Researcher: The target is a TrkA-N domain-containing protein from Halobacteria.

Target sequence: MADISAIVAGPDAEDLAGELESHDVAVSHIDGAVTGGTLDDAGIDDAALFVLTDLTEATGIAVAKERNPDVRAIVYATETLPEFAKGQTDLAVDPDLLSAAVVADELVADA

Starting minibinder: QPRSRAAEAREEAIFQRGLRGILGPIAARDARERGRGYVKDPAARRRQLALAYRLLRRLVARHGLPPAYARRVDRVIRRLQ

Backbone model:
Amino acid sequence: MADISAIVAGPDAEDLAGELESHDVAVSHIDGAVTGGTLDDAGIDDAALFVLTDLTEATGIAVAKERNPDVRAIVYATETLPEFAKGQTDLAVDPDLLSAAVVADELVADA
Amino acid sequence: QPRSRAAEAREEAIFQRGLRGILGPIAARDARERGRGYVKDPAARRRQLALAYRLLRRLVARHGLPPAYARRVDRVIRRLQ
């Protein structure tokens, strides 16, 4: 069974996408709004991981889970995860506390 | 060797910031399920919790926190195995 795919939505200053790619994860990016349309275009139906770095788009987590209930929703952002999003998020990590390399290692090992 | 109150406060702040962030999603889900009286998918919760505590262990190491923090986290990891 083939490669893991992931979606990274939002800015990626820590290059989490590159760290995931070093583990043979296929990464698609969403640069703007996280909607049903942009998620479909990024391949949400087949994604193992959905990573959100821009919490202004936190409602996109619910949309991702509606499209793919098995997707793991990861928040990689310094801001506090809003309460409404916590129940739909699988992991929230602060880039100031943990590097992209460490996070990618653990996400891939878990998958 | 005693550490200053300021150093202890900083160390605790780092750990608590990590703990709240990493464990927040699990804690929110647990609160909802407690209201229902059961865990909906125990295997998924166990996996989520194991990943969270592995990351918390990495946080303890990265920030050089005192050994007591590692012992607290390692105790939980052992229970999950």

Modeller: All structures and binding effects here are computed predictions, not measurements.

Researcher: Does the R29K+R47H candidate bind more tightly than the starting parent?

Modeller: No, predicted binding is weaker. In binder helix 1, K29 keeps the salt bridge to target D90 but loses arginine's hydrogen bond to the G87 backbone. In helix 2, H47 removes a like-charge approach to target R72 and hydrogen-bonds to D110. The lost backbone bond may outweigh that, but neither substitution is isolated.

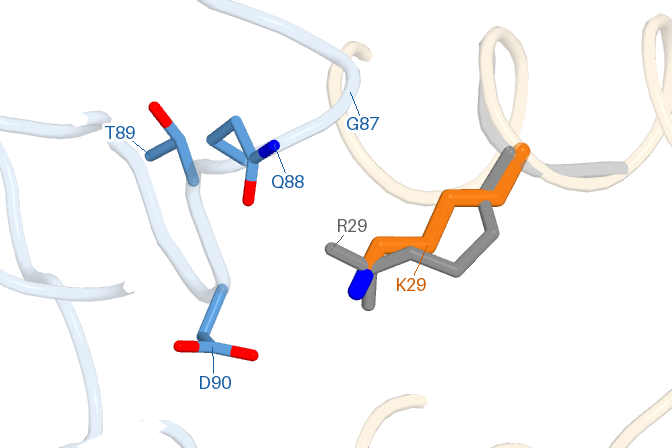
R29K near target G87 and D90, with the old side chain gray, the new one orange and target residues blue. Each close-up shows one of several predicted models, with close polar atoms joined by dashes; the text follows the consensus of the predictions, so the two can differ.

Researcher: Is complex formation favored or disfavored by R58N?

Modeller: Disfavored, in the model. R58, in helix 2, forms salt bridges with target D105 and E106. The short, neutral asparagine still touches V102 but offers the acidic pair only a hydrogen bond to E106.

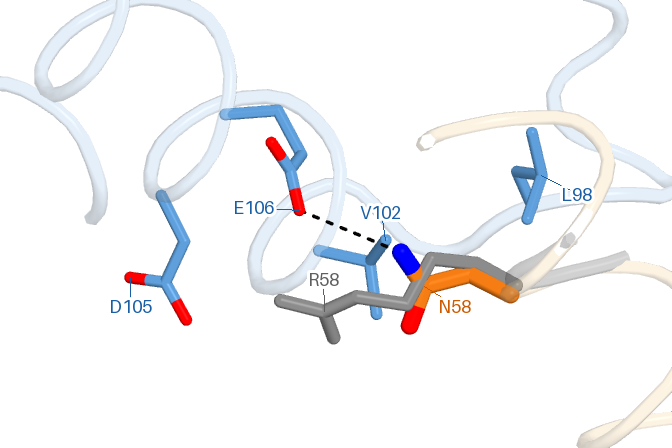
R58N near target V102, D105 and E106.

Researcher: With L55F+R62H, would binding remain the same?

Modeller: Yes, it is expected to stay about level. In helix 2, F55 keeps leucine's contacts with target L91, L98, V103 and E106 and adds V93 and L107, while H62 loses a hydrogen bond to the L97 backbone. Gain and loss may cancel, and the parent stays.

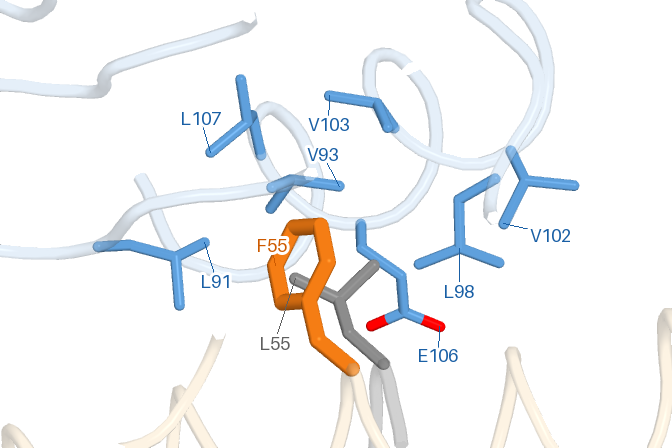
L55F among target L91, V93, L98, V103 and L107.

Researcher: Characterize the outcome of R29A+R54F.

Modeller: Greatly impaired predicted binding. In the parent, R29 pairs with target D90, and R54 in helix 2 with E106 and D110. Neither replacement can form salt bridges, a plausible cause, but the candidate cannot be placed reliably, so its contacts are unknown.

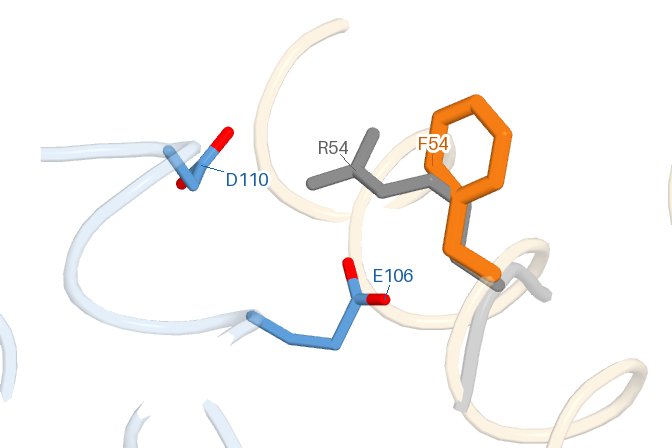
R54F near target E106 and D110.

Researcher: Does I22M tighten binding?

Modeller: No, predicted binding is essentially unchanged. I22, in helix 1, only grazes target L91, A92 and L98. Methionine settles against L91, but binder P25 loses contact with A92, apparently an even trade.

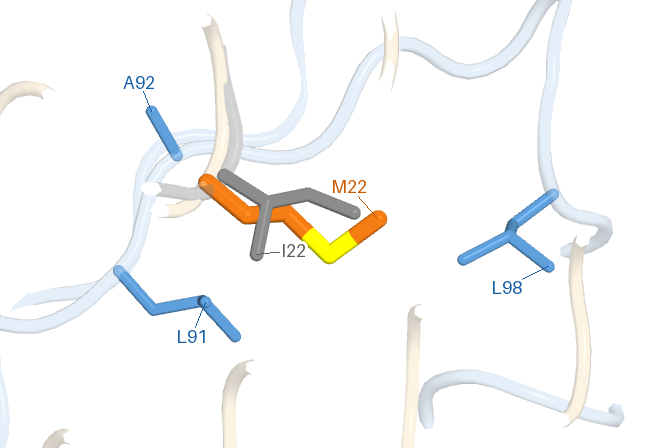
I22M near target L91, A92 and L98.

Researcher: Does R17Y favor complex formation?

Modeller: It is predicted to disfavor it strongly. R17, in helix 1, bridges target D94 and D96. Tyrosine still lies against L97 and hydrogen-bonds to D94, but this acidic loop probably needs the positive charge.

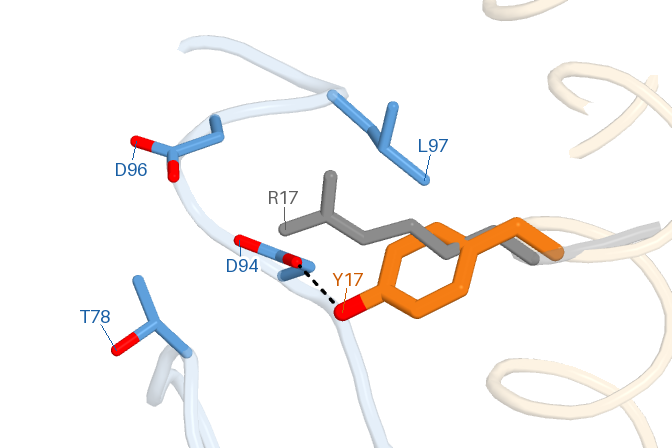
R17Y near target D94, D96 and L97.

Researcher: Would E8R+Q48R leave binding the same?

Modeller: No, modeled binding increases, and this becomes the parent. Position 8, in helix 1, has no lasting target contact either way. Position 48, in helix 2, exchanges a hydrogen bond to the target D90 backbone for a salt bridge with D90. That is the likelier cause, though E8R also makes the binder more positive toward an acidic target.

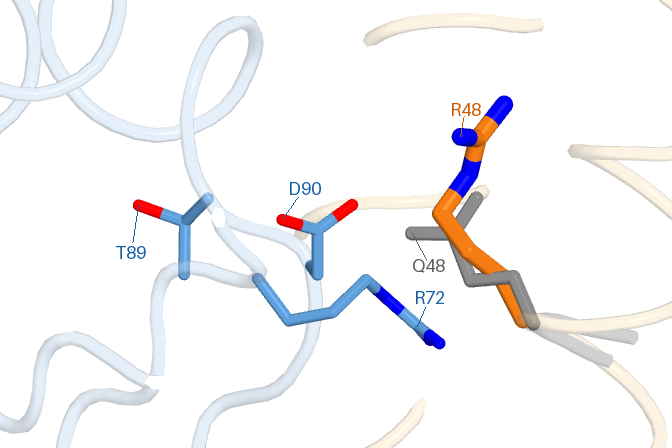
Q48R near target R72, T89 and D90.

Researcher: How would you characterize R48Y?

Modeller: Severely impaired binding, as computed. Tyrosine rests against target R72 and D90 without the salt bridge, and new contacts from binder I22 and P25 do not compensate. Since glutamine was also neutral, the ring itself may fit poorly.

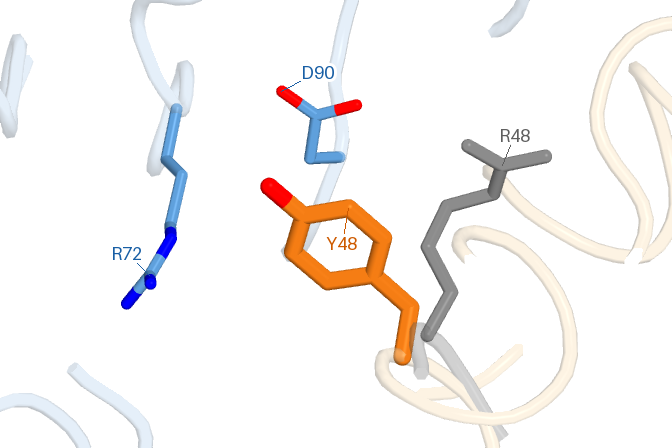
R48Y near target R72 and D90.

Researcher: Does A52F bind more tightly than the parent?

Modeller: No, predicted binding is far weaker. A52, in helix 2, just brushes target L91. Phenylalanine presses against D90 and L91, while binder P25, R29 and L51 each lose contact, suggesting that the ring wedges its neighbors away.

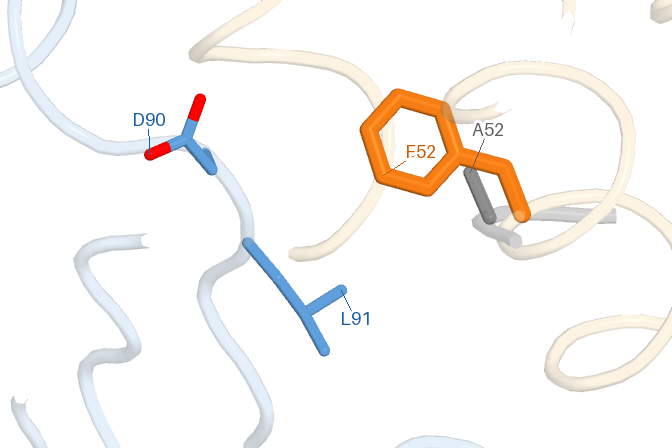
A52F near target D90 and L91.

Researcher: Is complex formation helped or hindered by R58H?

Modeller: Neither, in the prediction, so R58 stays. Histidine loses the salt bridges to target D105 and E106 but touches V102 and hydrogen-bonds to E106. Unlike asparagine, it also lies against E106, so enough contact surface may substitute for charge here.

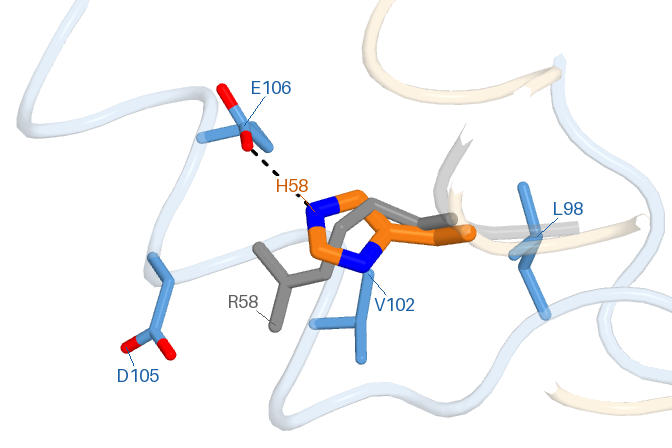
R58H near target V102, D105 and E106.

Researcher: Would binding hold steady with G21R+R48M?

Modeller: No, it is expected to fall sharply. G21, in helix 1, sits close to target A92, whereas R21 skims A101 and V102. M48 leaves D90 and meets L97. These distant partners suggest a shifted binder, which either the added bulk or the lost salt bridge could cause.

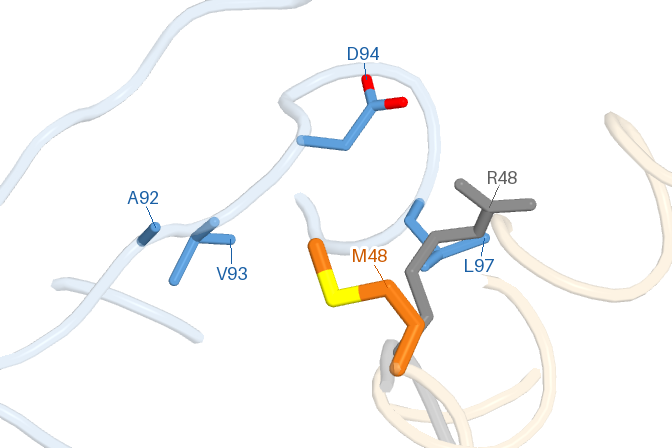
R48M near target A92, V93, D94 and L97, with the old binder laid onto the new pose.

Researcher: What is the outcome of L51F?

Modeller: Heavily impaired predicted binding. In helix 2, phenylalanine keeps leucine's contacts with target L91, E106 and D110 and adds L107. However, binder R48 loses its salt bridge to D90, so the ring may gain its contact at a neighbor's expense.

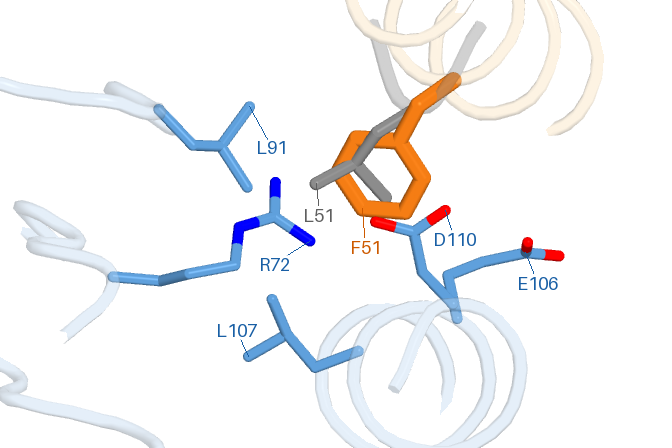
L51F among target L91, E106, L107 and D110.

Researcher: Is binding tighter with P25F?

Modeller: No, modeled binding is much weaker. In helix 1, proline fits against target T89 and A92. Phenylalanine also reaches L81, K86 and L91, while binder H63 loses its side-chain contact with L97. The contacts hardly explain so large a drop, though the ring may tilt the binder.

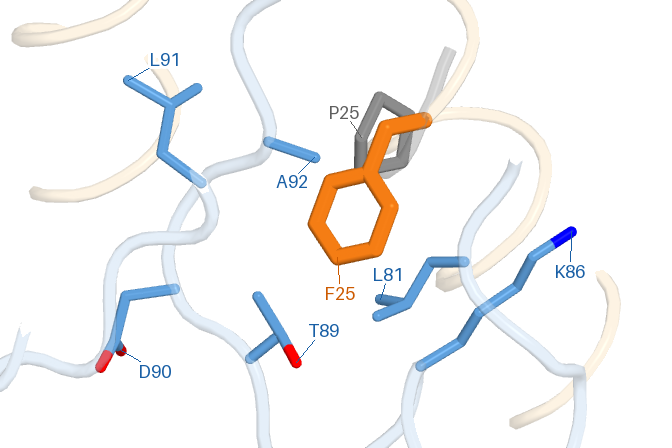
P25F near target L81, K86, T89, L91 and A92, with the old binder laid onto the new pose.

Researcher: Does I22L favor or disfavor the complex?

Modeller: It is predicted to favor it, and this becomes the parent. Leucine makes a steady hydrophobic contact with target L98, which isoleucine only grazed. Methionine reached L91 without benefit, so shape and direction seem to matter.

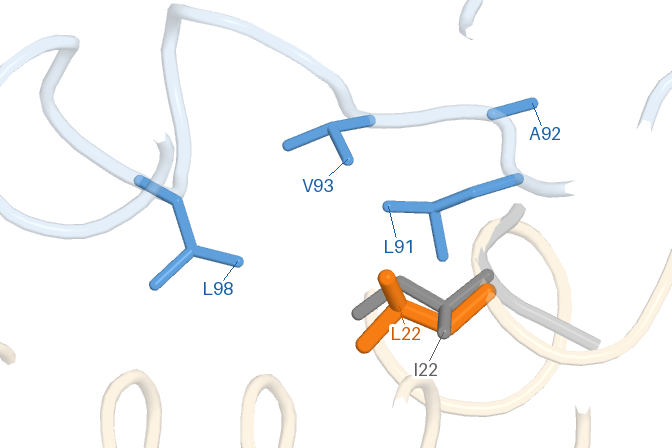
I22L near target L91, A92 and L98.

Researcher: If G21V were the only difference, would binding stay the same?

Modeller: Yes, approximately, in the model. Valine adds contact with target A92 and V93, but binder R17 loses its salt bridge to D96, perhaps offsetting the gain. Glycine stays.

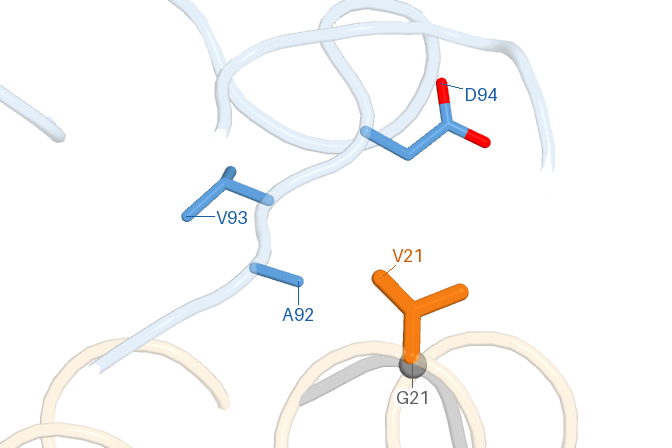
G21V near target A92, V93 and D94.

Researcher: Characterize R17K+L59F.

Modeller: Computed binding is greatly impaired. K17 is positive yet loses the salt bridges to target D94 and D96. In helix 2, F59 keeps L97 but loses L98, and binder H63 loses its hydrogen bond to the L97 backbone. Either substitution could be responsible.

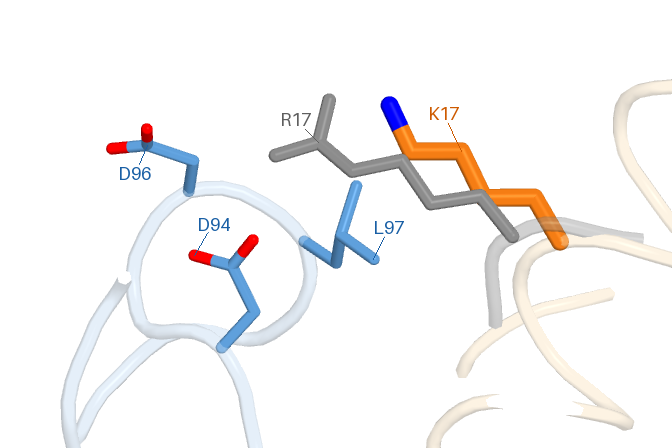
R17K near target D94, D96 and L97.

Researcher: Does V76T bind more tightly?

Modeller: No, predicted binding barely changes, and the parent stays. Position 76 lies in helix 3, where neither valine nor threonine makes lasting contact with the target.

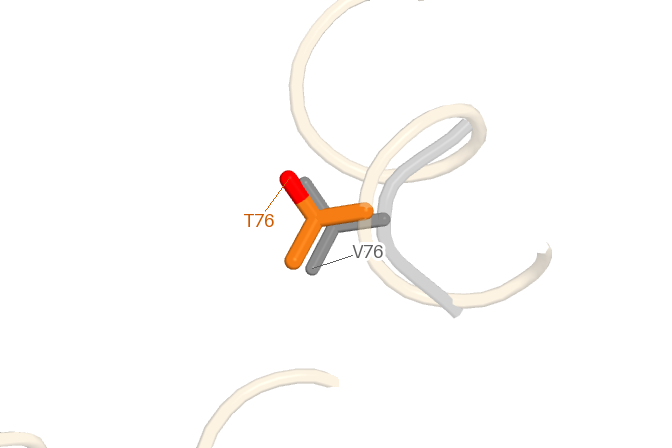
V76T, with no target residue close enough to be drawn.

Researcher: Is complex formation favored by R29E+R47M?

Modeller: It is strongly disfavored in the prediction. In this parent, R29 hydrogen-bonds to the backbone of target G87 and T89, and R47 forms a salt bridge with D110. Glutamate cannot donate those bonds and methionine has no charge, so both are left with glancing contact. Removing the like-charge approaches to target K65 and R72 apparently cannot compensate.

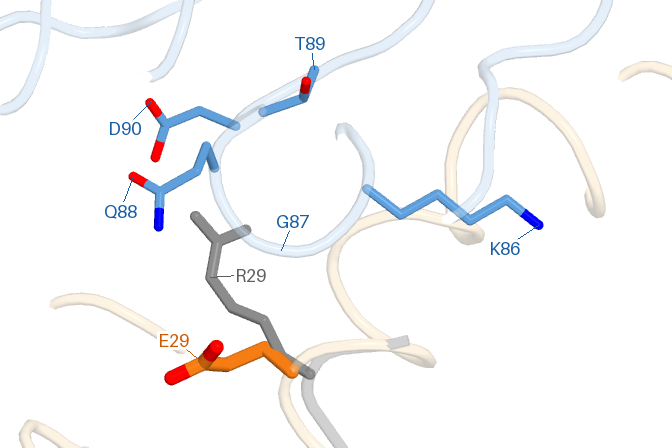
R29E near target G87, Q88, T89 and D90.

Researcher: Which design is best overall?

Modeller: The one carrying E8R+I22L+Q48R, which is predicted to bind better than the start and has a confidently modeled interface.

Final sequence: QPRSRAARAREEAIFQRGLRGLLGPIAARDARERGRGYVKDPAARRRRLALAYRLLRRLVARHGLPPAYARRVDRVIRRLQ

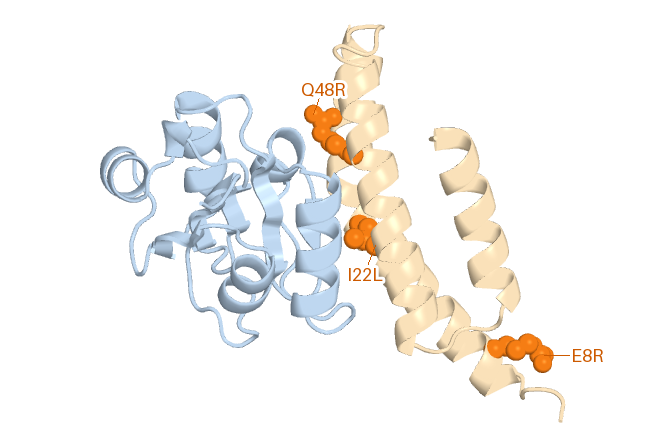
The final complex, with the target pale blue, the binder pale orange and side chains that differ from the start as orange spheres.

Researcher: What does this target want from a binder?

Modeller: The predictions favor a hydrophobic center ringed by arginines. Binder L22, L51, L55 and L59 cover the patch formed by target L91, L97, L98 and V103, with H63 bonding to the L97 backbone. Around them, binder R17 pairs with target D94 and D96, R48 with D90, R54 with E106 and R47 with D110, while R29 bonds to the G87 and T89 backbone. The evidence for 29, 47, 54 and 59 comes only from paired substitutions. Position 58, facing D105 and E106, accepts arginine or histidine but fares worse with asparagine.

They also favor keeping binder positions 25 and 52 compact and avoiding aromatic rings at 17, 25, 48, 51 and 52, although phenylalanine at 55 is tolerated alongside R62H. Extra contact tends not to help when it costs a neighbor its own.